# Reading an antibody interface on a phage coil protein

A tryptophan on a helix, with a lysine one turn before it and a run of glutamates about two turns after, marks this site on a coil containing protein from an unclassified Caudoviricetes phage. The binder is an antibody Fv. Every structure and outcome here is computed, and none is confirmed by experiment.

Target sequence: MKIKPAIRTEKEIEQIVAGVGGTWVKARNARKKLTDWSNALLEEEINLQRSMIRKSRADGAKEGDLRCHFAEITRLELQKL

Starting Fv: VH: QVQLQHSGGGLEQPGGSLRISCAASGFPSSSRIMSWVRQAPGKGLQWVSTILESEDNTHYADSVRGRFTVSRDTSKNMVYLQMNSLRVEDTALYYCVKVILRILFWGQGTLVTVSS VL: DIQMTQSPATLSVSPGETVTLSCRASQSVLGSLAWYRHKAGQAPMILVSGASTRHSGAPARFSGSGYGTEFTLTITSLQSEDFAVYYCLQSLSPSLTFGQGTKVEVK

The two are predicted to dock like this:
């Protein structure tokens, strides 16, 4: 899977925010908008992994076969801002 | 199977109001990101509005800000677009769109016509 | 807001040709770029997400490339169903911005 960085890092968000003209309030709102969006996308992917785990268990998968899903959830959680 | 079922379109006069809605069903996750996208006759796709989980987390295109309000009823998996102060240029096919992993899942659209 | 500009606006080609469509963003959208094919009377069909990841339901003749502000979609050996309008979409912000579209039409 090559879903590459559609989710902004903290550094990338700060770079975009630094380029926002206008008041401090505008910069803060831009930061919140980008942060909330990134976290929403991460949470959607986490929830998809949880759904895949539930379906696989219902289909008889063993817990060892589910490790990739749990690892992916951990990786996604660590990217939240 | 997954469905985005539209309702509420029709004909209205300039200055009038109309509410359109969309029911989501069959999706494997309770995605919290819903959007409205429209296409006017002979034009391209234009984003209109996005709502996240909270109703205070809404976003609007400049052309509709202050006139349109997006909202949701999470218990019914419904999304709504209240369109006030309608203009002729709001005439379009309005798509309800569910966003999952940066991929858009589209309904069939509902037509809104604004004319004298 | 991020502006997405597609080129060319219209492309007249024959079946079997290979074409390349371009999409430019006014500021970096990283890899958060998707391509949709839109045929009249149908909902848009996802072809490529994440700039270069072909969707499993999309024909193998579609490939995407790019990062940041410059993106391309290549269609090898055009088929009859490929005469349609193509949109790029950025999803790096909740204002899901589309390009204005490239119409691919039969010569």
């Amino acid at each position: 899977m090559k879903i590459k960085p559609a989710i902004r890092t903290e550094k990338e968000i700060e770079q975009i925010v630094a380029g926002v003209g206008g008041t401090w309030v505008k910069a803060r709102n831009a930061r919140k908008k980008l942060t909330d969006w990134s976290n929403a996308l991460l949470e959607e992917e986490i929830n998809l992994q949880r759904s895949m785990i539930r379906k696989s268990r219902a289909d008889g998968a063993k817990e060892g076969d589910l490790r990739c899903h749990f690892a992916e959830i951990t990786r996604l959680e660590l990217q939240k801002l | 199977q997954v469905q985005l079922q539209h309702s509420g379109g029709g004909l209205e006069q300039p200055g009038g109001s109309l509410r359109i809605s969309c029911a989501a069903s069959g999706f494997p996750s309770s995605s919290r990101i819903m959007s409205w996208v429209r296409q006017a006759p002979g034009k391209g796709l234009q984003w209109v509005s996005t709502i996240l989980e909270s109703e205070d987390n809404t976003h609007y295109a400049d052309s509709v800000r202050g006139r349109f309000t997006v909202s949701r009823d999470t218990s019914k998996n419904m999304v709504y677009l209240q369109m006030n102060s309608l203009r002729v240029e709001d005439t379009a096919l309005y798509y309800c769109v569910k966003v999952i992993l940066r991929i858009l899942f589209w309904g069939q659209g509902t037509l809104v016509t604004v004319s004298s | 807001d991020i502006q997405m500009t597609q080129s060319p606006a219209t492309l007249s080609v024959s079946p079997g040709e290979t074409v390349t469509l371009s999409c430019r963003a006014s500021q970096s959208v990283l890899g958060s770029l998707a391509w949709y094919r839109h045929k009249a009377g149908q909902a848009p069909m996802i072809l490529v997400s994440g700039a270069s990841t072909r969707h499993s339901g999309a024909p193998a003749r579609f490939s995407g490339s790019g990062y940041g502000t410059e993106f391309t979609l290549t269609i090898t050996s055009l088929q009859s169903e490929d005469f349609a309008v193509y949109y790029c979409l950025q999803s790096l912000s909740p204002s899901l911005t589309f390009g204005q579209g490239t119409k691919v039409e039969v010569k």

HC and LC mark the binder's heavy and light chains, each numbered sequentially, and residues without either label belong to the target. At the start, HC Ile33, HC Leu52, LC Pro94 and LC Leu96 surround Trp37, and LC Ser91 makes a backbone hydrogen bond to it. Each round changes the parent sequence, the best design so far, and is compared with it.

## Round 1: LC S93F

What does LC S93F do to binding?

Result: It weakens predicted binding. LC Ser93 only grazes Trp37, and with phenylalanine the complex cannot be modelled confidently. A rigid ring may be hard to fit here. The parent sequence stays.

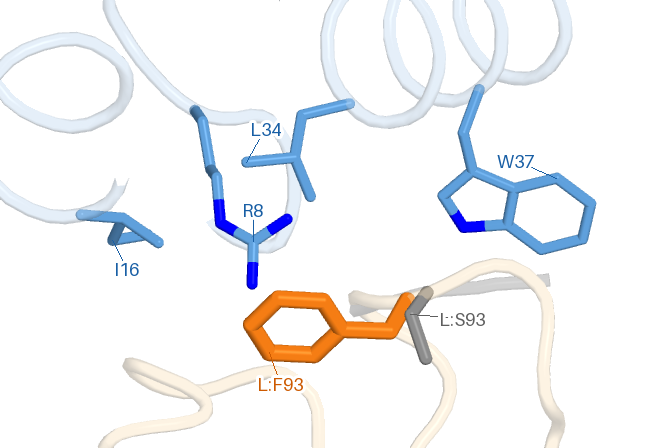
LC S93F laid onto the parent's pose, with the old side chain gray, the new one orange, and target Arg8, Ile16, Leu34 and Trp37 blue. Throughout, dashed lines are the polar contacts of just the one model drawn; the text goes by what most predictions agree on, which may be fewer bonds.

## Round 2: LC L92P

Does LC L92P reduce affinity for the target?

Result: Yes, predicted affinity decreases. LC Leu92 rests against Arg8 and makes a backbone hydrogen bond to it, whereas the variant has no reliable placement. Proline lacks an amide hydrogen and restricts the backbone, so it may distort this loop. Leucine is kept.

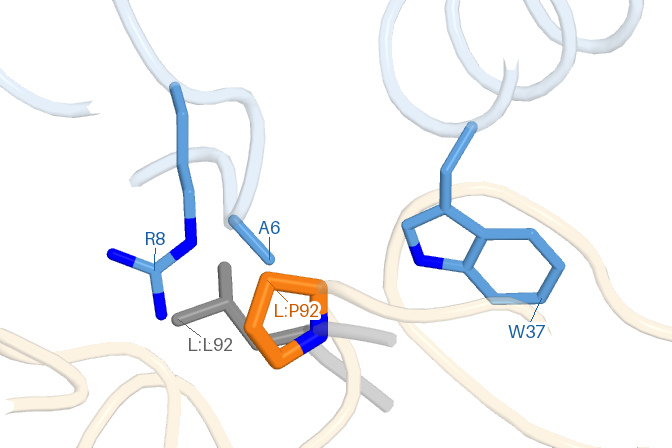
LC L92P with target Ala6, Arg8 and Trp37.

## Round 3: HC S29N

Up, down or flat: where does HC S29N take binding?

Result: Flat, in the prediction. HC Ser29 has no consistent contact, and asparagine only brushes Asn47 and Arg54, probably too lightly to matter. The change is not carried forward.

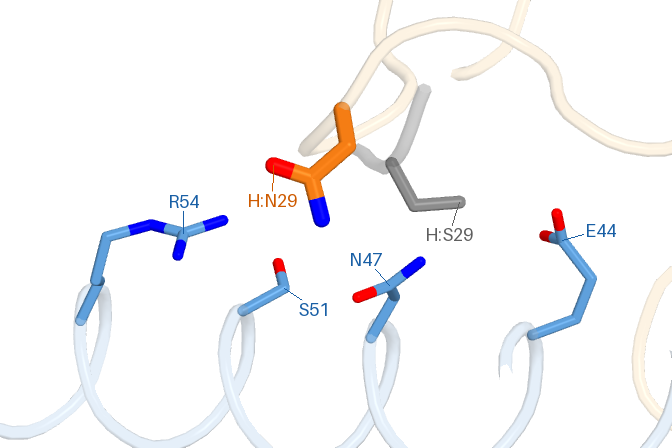
HC S29N with target Glu44, Asn47, Ser51 and Arg54.

## Round 4: HC T50A

What happens to binding with HC T50A?

Result: Modelled binding weakens. HC Thr50 lightly touches Trp37, and with alanine the arrangement of the complex is uncertain. Threonine's hydroxyl and methyl groups may help shape the pocket around the ring. Threonine stays.

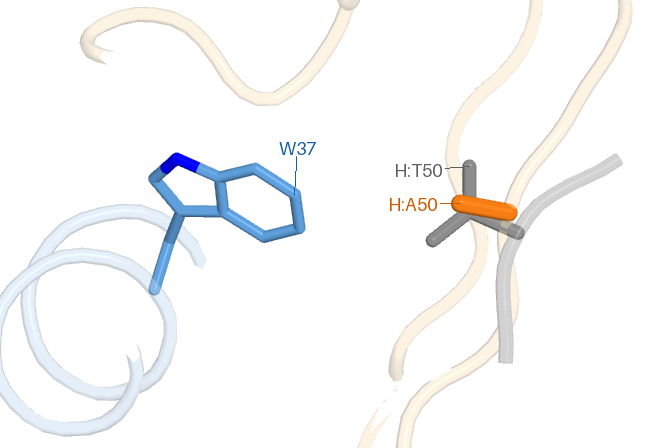
HC T50A with target Trp37.

## Round 5: LC P94Y

Does LC P94Y lower affinity?

Result: Yes, computed affinity falls. LC Pro94 lies against Lys33 and Trp37, while the tyrosine variant finds no dependable position. The compact proline ring plausibly supplies both a snug surface and the right loop shape, and it is retained.

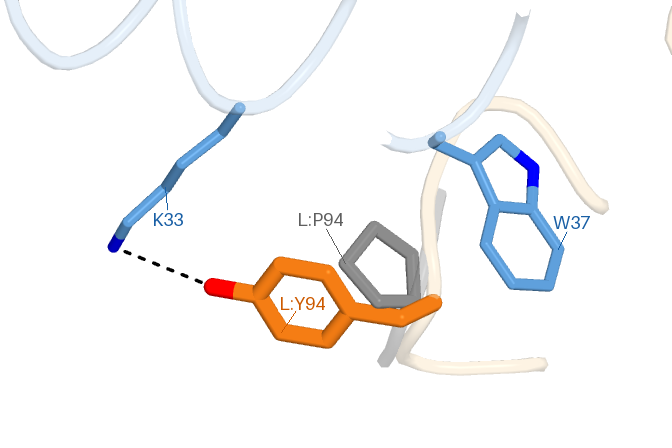
LC P94Y with target Lys33 and Trp37.

## Round 6: LC S93L

Is binding up, down or flat with LC S93L?

Result: Down, as predicted for this variant. Serine's glancing contact with Trp37 gives way to a complex too uncertain to read. Branched leucine may be an awkward shape here, much like phenylalanine. The change is dropped.

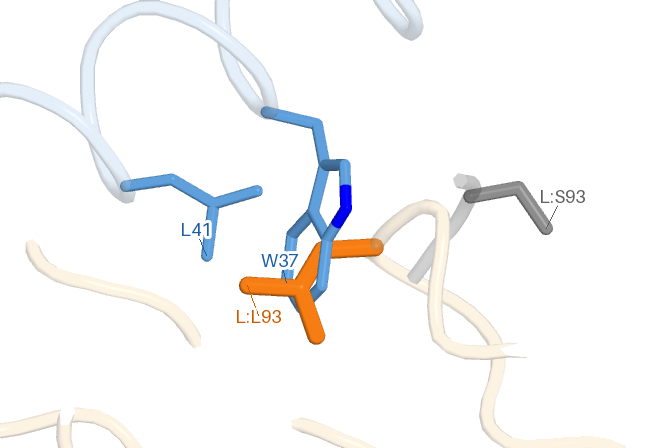
LC S93L laid onto the parent's pose, with target Trp37 and Leu41.

## Round 7: LC L30F

What does LC L30F do to binding?

Result: Nothing notable; predicted binding holds steady. LC Leu30 meets Glu12, and phenylalanine extends that contact to Gln15 and Ile16. Touching more of this partly polar helix brings no clear benefit, so leucine remains.

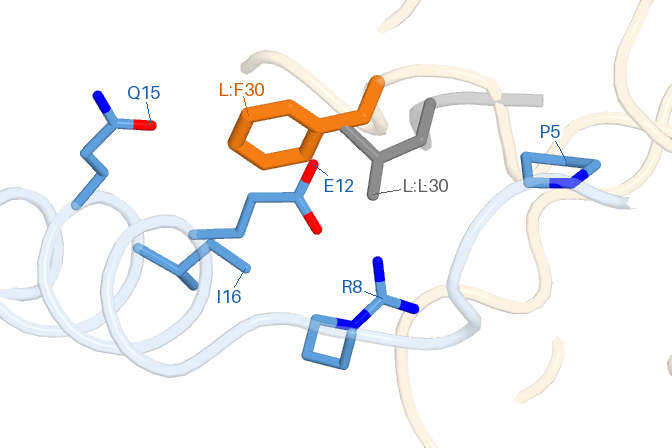
LC L30F with target Glu12, Gln15 and Ile16.

## Round 8: LC S93R

Does LC S93R cost the binder affinity?

Result: Yes, affinity is expected to decrease. Where serine skims Trp37, arginine yields no trustworthy structure. Its bulky, positively charged tip may sit poorly near hydrophobic Leu34 and positive Lys33. The parent sequence stands.

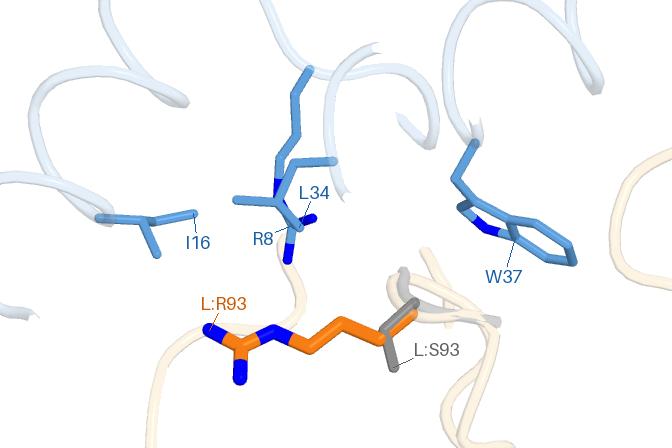
LC S93R laid onto the parent's pose, with target Arg8, Ile16, Leu34 and Trp37.

## Round 9: HC I33P and LC S91T/S93L

Up, down or flat: how does HC I33P with LC S91T/S93L affect binding?

Result: Predicted binding goes down. All three original residues touch Trp37, and HC Ile33 also covers Ala40, Leu41 and Glu44. The variant cannot be placed with confidence. LC S93L is unfavorable alone, but the share of each change here is unknown, and none is kept.

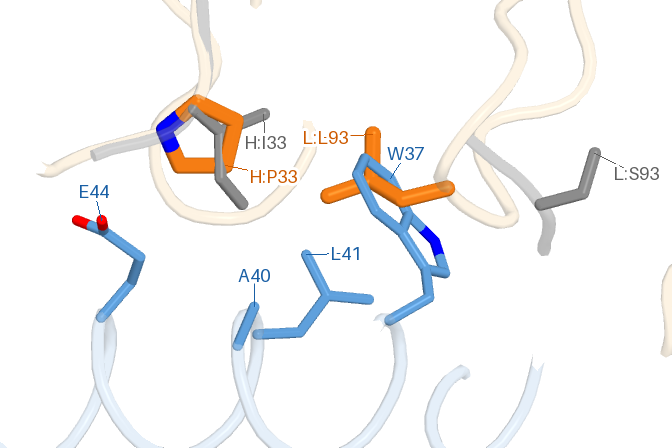
HC I33P and LC S93L laid onto the parent's pose, with target Trp37, Ala40, Leu41 and Glu44.

## Round 10: HC H59E

How does binding respond to HC H59E?

Result: It weakens in the prediction. HC His59 leans on Lys33. Glutamate could in principle pair with that lysine, yet no convincing complex emerges. The histidine ring may offer packing that a charge cannot replace, and it stays.

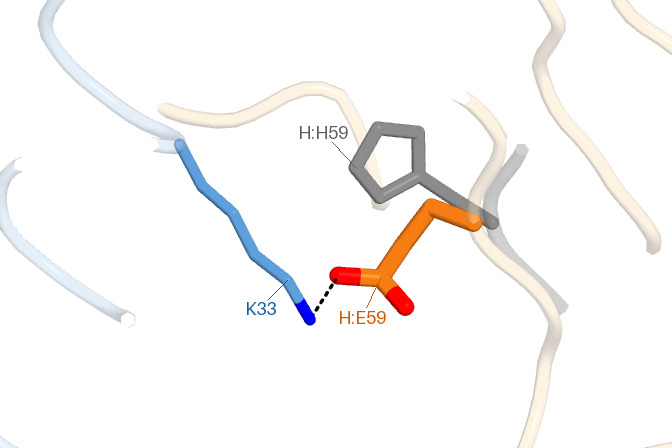
HC H59E with target Lys33.

## Round 11: HC I33V

Does HC I33V reduce affinity?

Result: No, predicted affinity increases. Valine, one carbon smaller, keeps Trp37, Ala40 and Glu44, gives up Leu41 and gains a backbone hydrogen bond to Glu44. Elsewhere, LC Leu92 loses its backbone hydrogen bond to Arg8. The smaller side chain may let the heavy chain settle closer to the helix. This variant becomes the parent sequence.

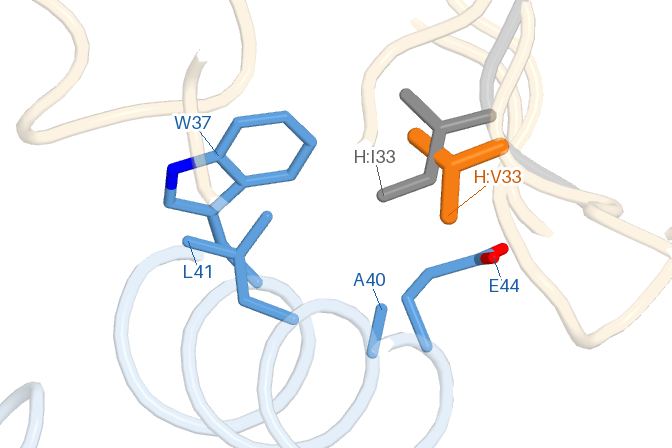
HC I33V with target Trp37, Ala40, Leu41 and Glu44.

## Round 12: HC I100F

Does HC I100F leave binding up, down or flat?

Result: Down, as modelled. HC Ile100 has no lasting contact, whereas phenylalanine reaches Glu44 and Leu48, and HC Arg102 picks up Ala6. These added contacts do not explain the decline. The change is set aside.

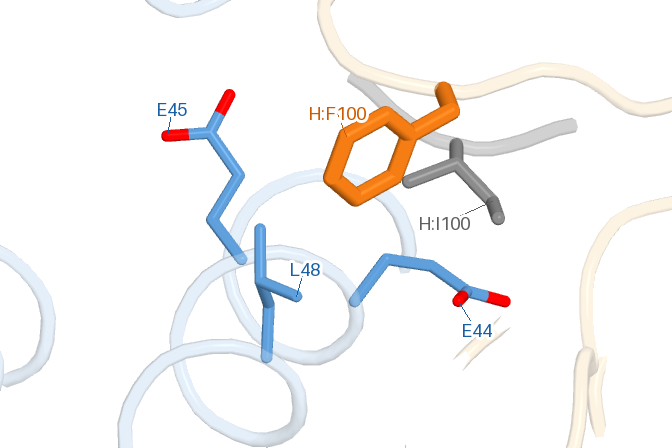
HC I100F with target Glu44, Glu45 and Leu48.

## Round 13: HC V33I/L101K and LC S93M

What does HC V33I/L101K with LC S93M do to binding?

Result: It strengthens predicted binding. Restored HC Ile33 regains Leu41 and loses the backbone hydrogen bond to Glu44. HC Lys101 lies against Glu45 as leucine did, bringing positive charge to an acidic patch, though no salt bridge appears. LC Met93 fits against Lys33 and Leu34, which serine only grazed along with Trp37.

Being flexible, unbranched and uncharged, methionine may fit where phenylalanine, leucine and arginine do not. No single change can take the credit, however, and all three enter the parent sequence.

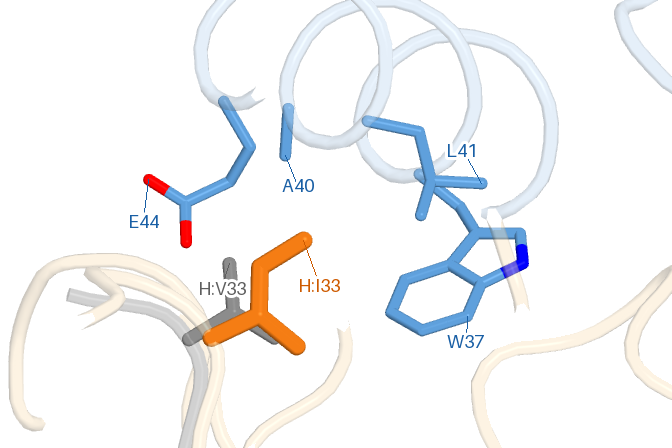
HC V33I with target Trp37, Ala40, Leu41 and Glu44.

## Round 14: HC I100F

Does HC I100F reduce the affinity of this parent sequence?

Result: No, computed affinity rises. HC Ile100 again makes no steady contact, while phenylalanine now spans Glu44, Glu45 and Leu48. HC Thr50 and HC Val99 also close in on Trp37. The ring can cover both the leucine and the nonpolar stems of the glutamates, and the contrast with round 12 suggests that its value depends on the surrounding sequence. The change is carried forward.

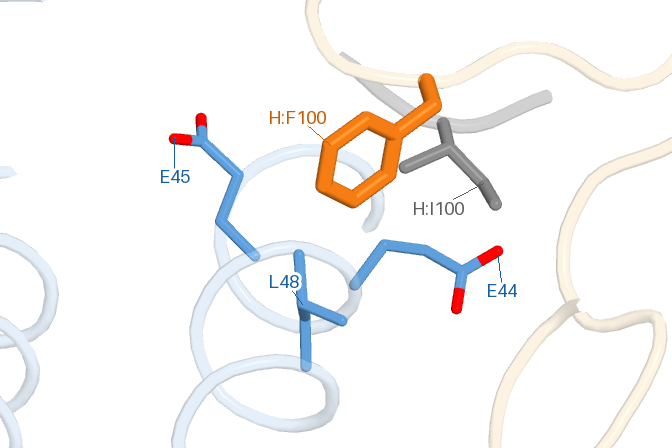
HC I100F with target Glu44, Glu45 and Leu48.

## Round 15: HC P28T and LC S91T/S95D

Up, down or flat: what follows from HC P28T with LC S91T/S95D?

Result: Predicted binding is flat. HC Thr28 meets Leu48 and Ser51 as proline did, and LC Thr91 preserves the backbone hydrogen bond to Trp37. LC Asp95 forms a salt bridge with Lys33 where serine had no regular partner. The cost of stripping water from the charges, or the accompanying changes, may offset that gain. The parent sequence is unchanged.

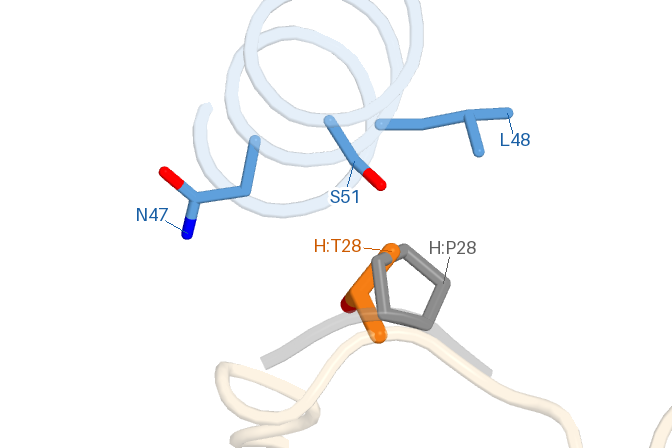
HC P28T with target Asn47, Leu48 and Ser51.

## What this target wants

The best design comes from round 14 and differs from the start by HC I100F/L101K and LC S93M. Its predicted binding is far better than the starting design's, and its interface is modelled with moderate confidence.

Final Fv: VH: QVQLQHSGGGLEQPGGSLRISCAASGFPSSSRIMSWVRQAPGKGLQWVSTILESEDNTHYADSVRGRFTVSRDTSKNMVYLQMNSLRVEDTALYYCVKVFKRILFWGQGTLVTVSS VL: DIQMTQSPATLSVSPGETVTLSCRASQSVLGSLAWYRHKAGQAPMILVSGASTRHSGAPARFSGSGYGTEFTLTITSLQSEDFAVYYCLQSLMPSLTFGQGTKVEVK

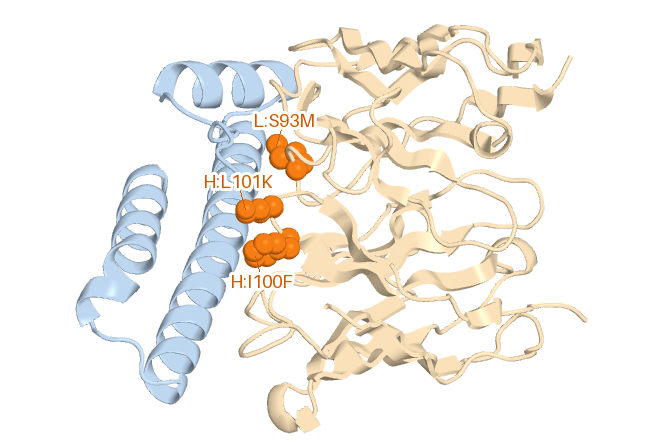
The whole final complex, with the target pale blue, the binder pale orange and side chains that differ from the start as orange spheres.

The predictions favor a close, largely hydrophobic enclosure for Trp37. HC Ile33, HC Thr50, HC Leu52, HC Val99, LC Pro94 and LC Leu96 provide it, along with a backbone hydrogen bond from LC Ser91. Valine also suits HC position 33. Around Lys33 and Leu34, the favored arrangement uses packing from HC His59, LC Leu92, LC Pro94 and a flexible, neutral LC Met93.

Along Glu44, Glu45 and Leu48, the predictions favor an aromatic ring flanked by positive charge: HC Phe100 lies between HC Lys98, which forms a salt bridge with Glu44, and HC Lys101. That ring helps only in the sequence carrying the round 13 changes. At the rim, HC Asn57, LC Ser28 and LC Tyr67 add hydrogen bonds to Asp36, Gln15 and Glu12 respectively.

The predictions disfavor phenylalanine, leucine or arginine at LC 93, proline at LC 92, tyrosine at LC 94, alanine at HC 50 and glutamate at HC 59. They also do not reliably reward an extra contact or salt bridge, so each change is best judged in the sequence that will carry it.